Student: The target is MoaD, a molybdenum cofactor biosynthesis protein from Clostridia: MAKIFLRFVGGSSARFRLTPAELEIETQTTVGELLKFLKGDEGYCPGELLSMVVIVNGRSIHTLEGYQTQLRDGDTVAILPFLAGG

The starting design is a 92-residue minibinder: MSLEEKLKKAIKKFFKEIEKEDPELAKNLEKVLEEKGEEYKDYLFGDEDVTDDEKKGFILSLLASNGADKVLNSKELEEMAKEIFKVLKKLQ

The predicted pose of the binder on its target:
Amino acid sequence: MAKIFLRFVGGSSARFRLTPAELEIETQTTVGELLKFLKGDEGYCPGELLSMVVIVNGRSIHTLEGYQTQLRDGDTVAILPFLAGG
Amino acid sequence: MSLEEKLKKAIKKFFKEIEKEDPELAKNLEKVLEEKGEEYKDYLFGDEDVTDDEKKGFILSLLASNGADKVLNSKELEEMAKEIFKVLKKLQ
């Protein structure tokens, strides 16, 4: 198990069923799996996930392995929408 | 000088590289900076609790989502995002 810290910035929390500040996850859980869990099965939509900015330890997942980026114990994951309001 | 013009000056070499390979992409990125630059500046540097690294990561994600990663590698994207961040931070 690994503990990660979540930051829901810019109103992104409204787009998820679950918005905990800390979460215990299985080791090697990916960003994509995390987002799917936070959305819940009924809320999952691939296009909706593409409207989110995901930053792991201050780095965009675009410079990592995208949604396949593996999360580790102590990671901070910030989630922001591309649009500030809506 | 407009925010768009200040940004274009700071990232001129990256913009030229993108324009060389994909002129339509360069045109679209210029339009995004012109239309949304002020809104994103206010979003990132307003009263939000957004860290400097998160601001740079957001800018990088915006560039990549508009296709800049099709021309620029990760190092160039990070450099471009850093230069944009510097301009926005100075204007606060």

How does it sit?

Tutor: All structures and binding outcomes here are computed, not measured. Binder helix 3 crosses the target's strands: F58 and S61 meet target V53 and F82, while E54 forms a salt bridge with target R7. On helix 2, Y43 lies against target G10 and A84 and hydrogen-bonds to the target's P81 backbone. On helix 4, E78 pairs with target R59.

Student: What do the binder mutations E39P, Y43E and F58Y do?

Tutor: This variant is predicted to bind more weakly. Y58 keeps the old contacts with target V53 and F82, but E43 gives up the tyrosine's packing and hydrogen bond, only grazing target L83. That loss may explain it, though proline could also distort helix 2.

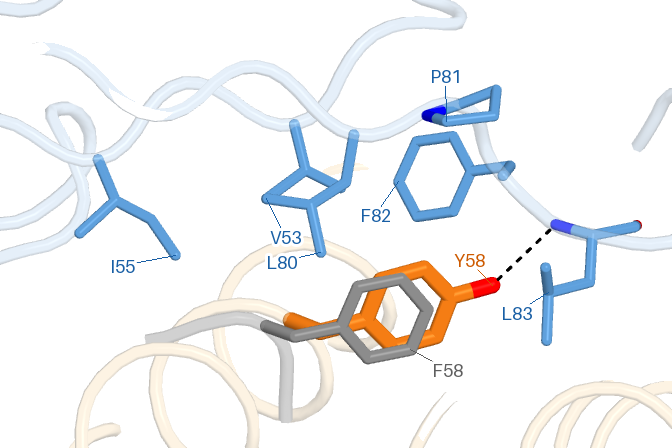
F58Y near target V53 and F82, with the old side chain gray, the new one orange and target residues blue. In every panel, a dashed line is a polar contact in that particular model; a bond that most other predictions lack is treated as absent in the text.

Student: And Y40R, L62F and A64P?

Tutor: They are predicted to destabilize the complex greatly, leaving no reliable pose. Binder L62 and A64 originally touch target F82 and H62, respectively. Proline lacks the backbone NH a helix needs, so it may disrupt helix 3.

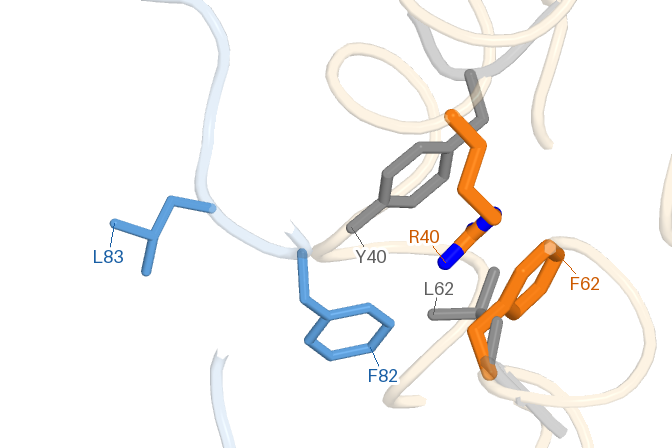
L62F and Y40R beside target F82 and L83.

Student: What about Y43F, E54D, F58L and S74W?

Tutor: Much weaker binding is predicted, and the binder shifts. D54 still pairs with target R7, but L58 trades target V53 and F82 for L83, and binder S61 loses its hydrogen bond to target S60. The smaller side chains may anchor helix 3 less well.

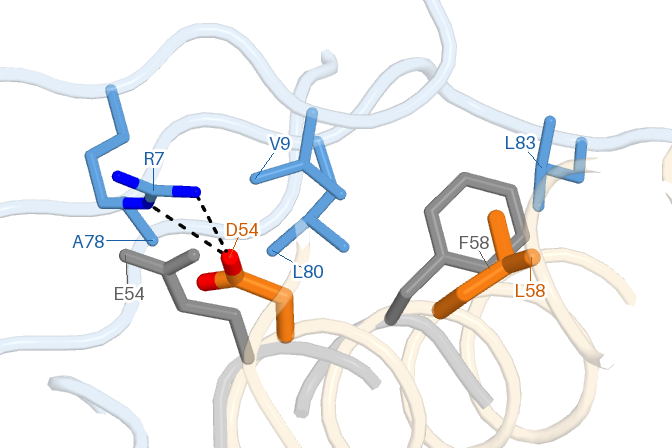
E54D and F58L near target R7 and L83, with the old binder laid onto the new pose.

Student: Suppose we take Y43N, D53Y and E54Y.

Tutor: The complex is predicted to be far less stable, with the binder's placement uncertain. Tyrosine at 54 has no charge to pair with target R7, and asparagine at 43 offers no ring to target G10. Either could matter.

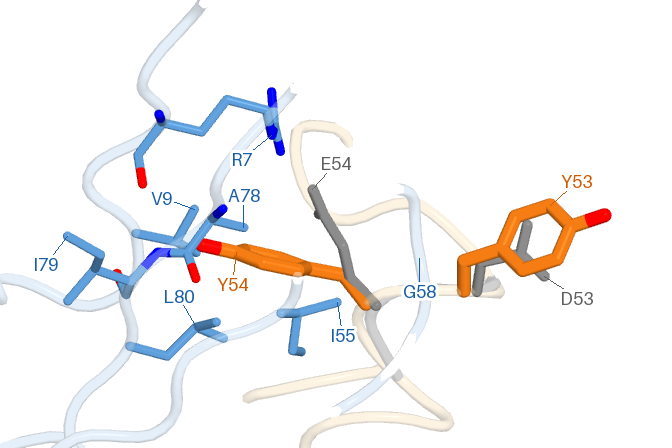
E54Y and D53Y near target R7 and G58, with the variant laid onto the earlier pose.

Student: How do E54W, F58Q, L62E and S65E fare?

Tutor: They are predicted to bind far more weakly, without a dependable pose. Binder positions 58, 62 and 65 surround target F82 in the parent sequence. Polar and acidic groups probably suit that greasy ring poorly, and the salt bridge from position 54 is also impossible.

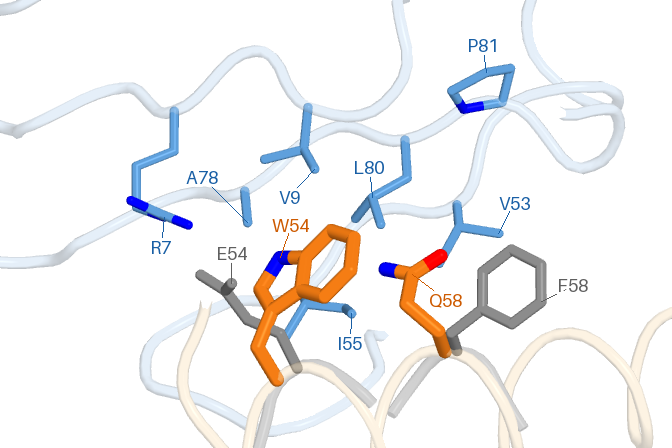
E54W and F58Q near target R7 and V53, with the variant laid onto the earlier pose.

Student: What follows from E39Q, E54R, L60F and S65N?

Tutor: A large destabilization is predicted, and no clear arrangement emerges. Arginine at 54 would face target R7, plausibly turning attraction into repulsion. Phenylalanine at 60 also adds bulk beside target H62 and T63.

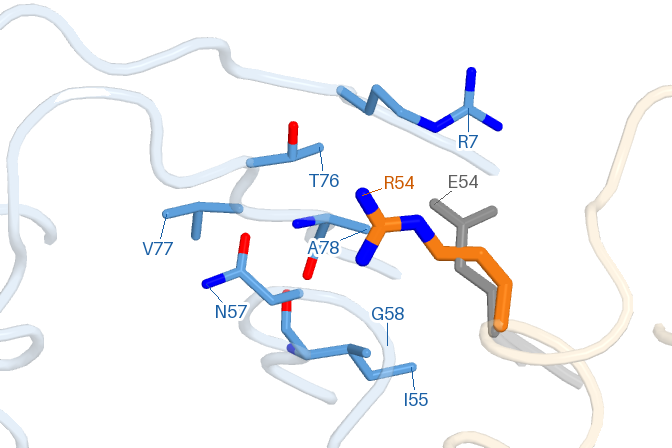
E54R near target R7 and I55, with the variant laid onto the earlier pose.

Student: And Y43S, T51M and L62W?

Tutor: This variant is predicted to bind much more weakly and cannot be placed reliably. Serine is probably too short to replace tyrosine against target G10 and P81, while tryptophan may crowd target F82.

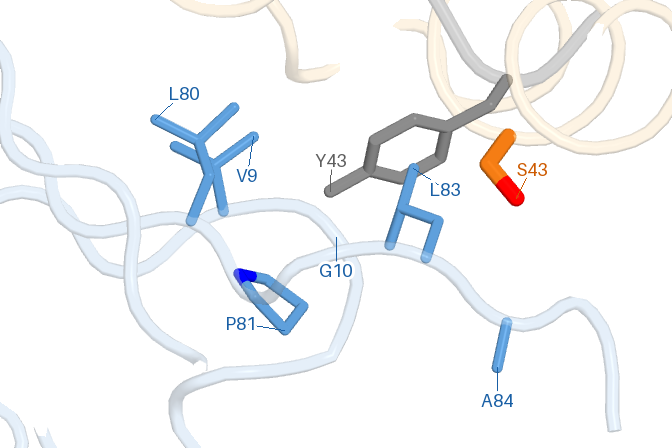
Y43S near target G10, P81 and A84.

Student: Consider Y43R, E54M, S61T and L62Y.

Tutor: Together they are predicted to destabilize the complex severely, leaving the pose unresolved. Threonine retains a hydroxyl like the one bonded to target S60, but the ring at 43 and the acid facing target R7 both disappear, making those likelier suspects.

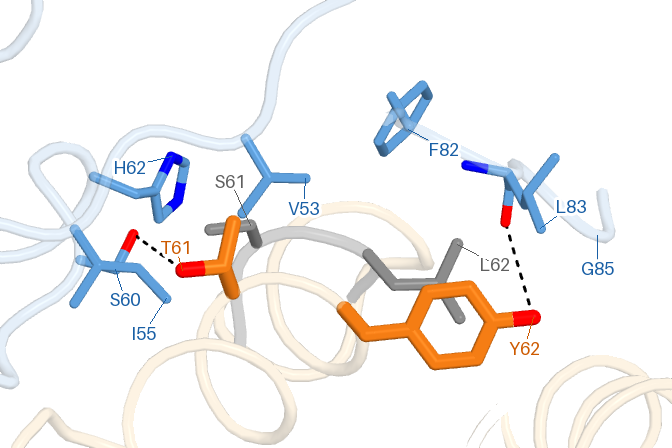
S61T and L62Y near target S60 and F82.

Student: What of E48V, S61V and L62G?

Tutor: Predicted binding is far weaker, with no trustworthy pose. Valine's side chain cannot hydrogen-bond to target S60. Glycine removes the side chain touching target F82 and may loosen helix 3.

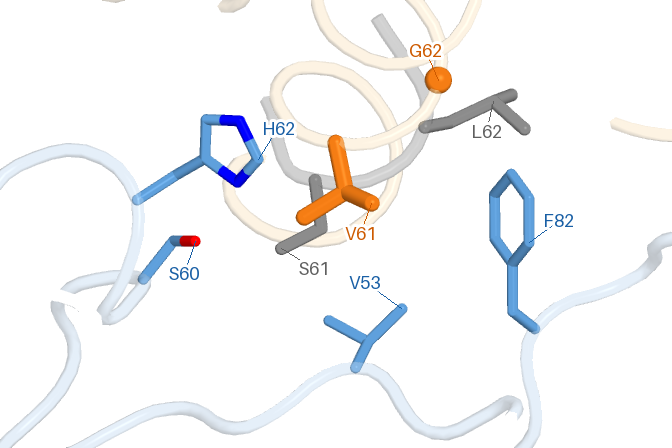
S61V and L62G near target V53, S60 and F82.

Student: How about K36R, F58W and S65K?

Tutor: These are predicted to stabilize the complex, and the variant becomes the parent sequence. W58 keeps target V53 and F82, adds L80 and L83, and hydrogen-bonds to the P81 backbone. Its larger ring seems to fill this hydrophobic patch better, while supplying an NH that phenylalanine lacks. R36 reaches the backbone of target G85, and K65 keeps touching target F82, so the credit may be shared.

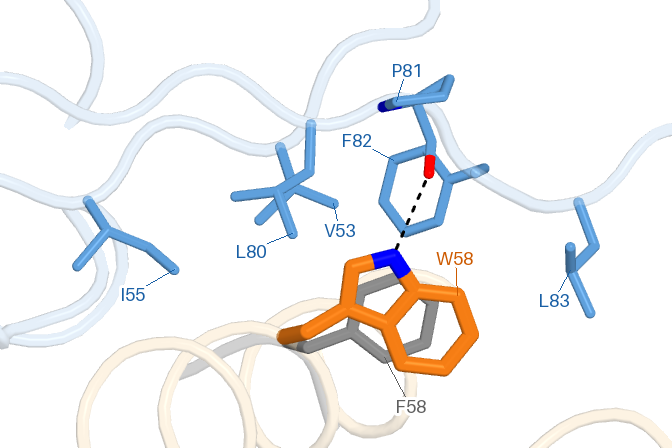
F58W among target V53, L80, P81, F82 and L83.

Student: From that parent sequence, what do Y43L, D49Q and E78A do?

Tutor: They are predicted to weaken binding sharply, and the pose becomes uncertain. Leucine cannot make the tyrosine's hydrogen bonds to the backbone of target G10 and P81, and alanine cannot pair with target R59. Both flanks of the interface may suffer.

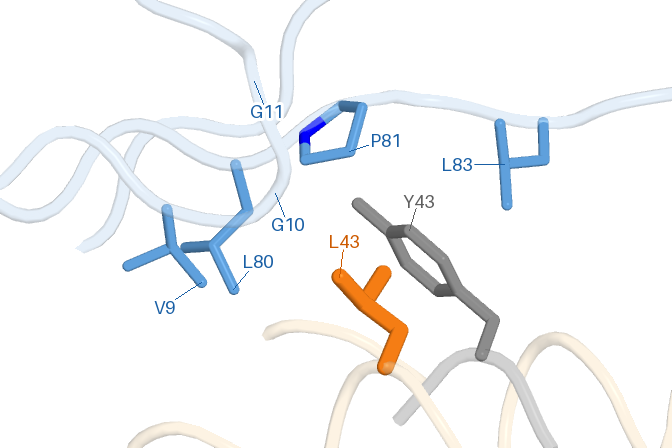
Y43L near target G10, P81 and L83.

Student: And R36K, V50P, G57A and K65N?

Tutor: The prediction is a much less stable complex. A57 gains contact with target I55, R59 and S60, and N65 hydrogen-bonds to target H62. However, K36 loses hold of the target, P50 only brushes target V9 and L80, and binder Y43 loses its hydrogen bonds. Those losses apparently outweigh the gains.

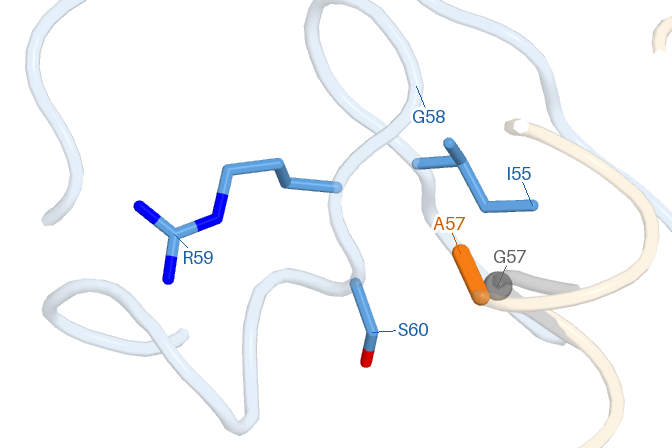
G57A beside target I55, R59 and S60.

Student: What happens with R36M, Y43L, S74I and E78K?

Tutor: Far weaker binding is expected, with no settled placement. Methionine and leucine cannot reproduce the side-chain hydrogen bonds to the target's backbone, and lysine at 78 may repel target R59.

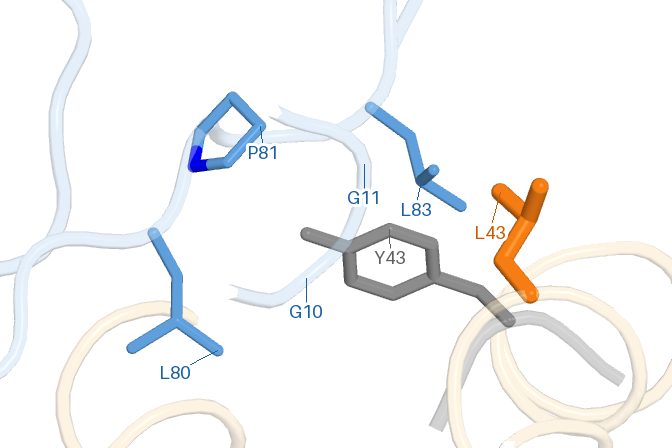
Y43L near target G10 and L83, with the variant laid onto the earlier pose.

Student: Take D47N, L60A, S61T and L62M.

Tutor: This variant is predicted to bind more tightly and becomes the parent sequence. N47 now rests against target G10. T61 keeps the hydrogen bond to target S60 and exchanges target F82 for H62. Flexible M62 settles against target F82, which leucine had only been skimming. These gains seem to outweigh A60's reduced contact and binder Y43's lost bond to target P81. S61T also appeared in a much poorer variant, so its neighbours probably matter.

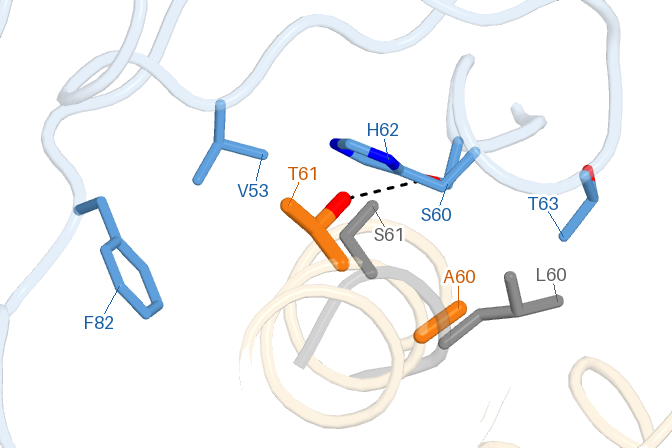
S61T and L60A near target S60, H62 and T63.

Student: What do G37A, E39A, Y43F and G57A do?

Tutor: Predicted stability is essentially unchanged, so the parent sequence stays. F43 loses the hydrogen bond to target G10 but still lies against G10 and L83, adding P81. A39 largely lets go of target L83, while A57 gains target I55, R59 and S60. The ring at 43 may matter more than its hydroxyl, though gains could be masking losses.

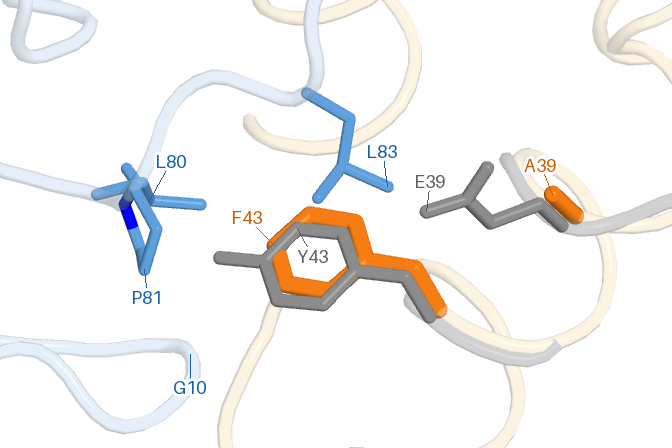
Y43F and E39A near target G10, P81 and L83.

Student: And E39M, N47Y, D49S and E54P?

Tutor: They are predicted to destabilize the complex heavily, with no credible pose. Proline removes the charge paired with target R7 and may bend helix 3. The binder loop lying along target V9 and G10 changes too.

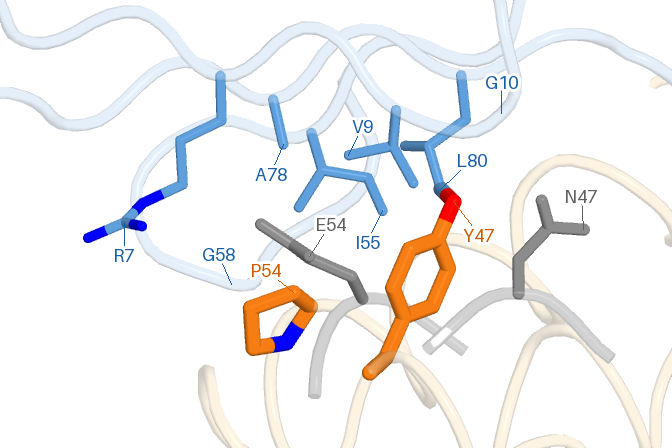
E54P and N47Y near target R7 and G10.

Student: What about E39M, Y43F, W58L and T61Y?

Tutor: Binding is predicted to be much weaker, and the placement is unreliable. Leucine probably cannot cover the tryptophan's patch and cannot bond to target P81. Tyrosine may be too bulky where threonine sits between target V53 and H62.

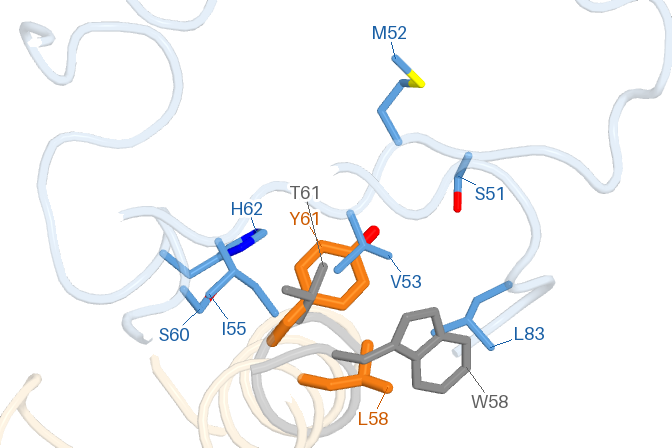
W58L and T61Y near target V53, S60 and H62.

Student: Which design is best overall?

Tutor: The one carrying K36R, F58W and S65K, then D47N, L60A, S61T and L62M. It is predicted to bind far more tightly than the starting design, with a confidently modelled interface: MSLEEKLKKAIKKFFKEIEKEDPELAKNLEKVLEERGEEYKDYLFGNEDVTDDEKKGWIATMLAKNGADKVLNSKELEEMAKEIFKVLKKLQ

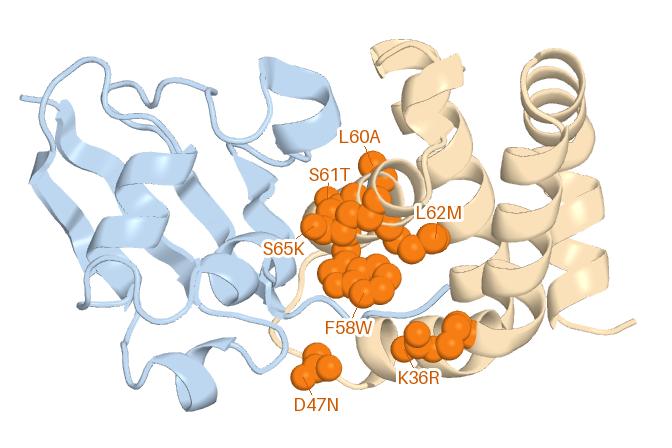
The final complex, with the target pale blue, the binder pale orange and side chains that differ from the start as orange spheres.

Student: So what does this target want from a binder?

Tutor: Mutations came in groups, so individual roles are inferred. The predictions favor tryptophan at binder position 58, covering target V53, L80, F82 and L83 and bonding to the P81 backbone. Around it, they favor a small hydroxyl side chain at 61 for target S60, and flexible methionine and lysine at 62 and 65 against target F82. They also favor an aromatic ring at binder 43 and asparagine at 47 by target G10, arginine at 36 for the backbone of the target's tail, and glutamates at 54 and 78 facing target R7 and R59.

They disfavor removing or reversing those negative charges, losing the ring at 43 or 58, putting aromatic bulk at 61 or 62, and introducing proline into the contacting helices.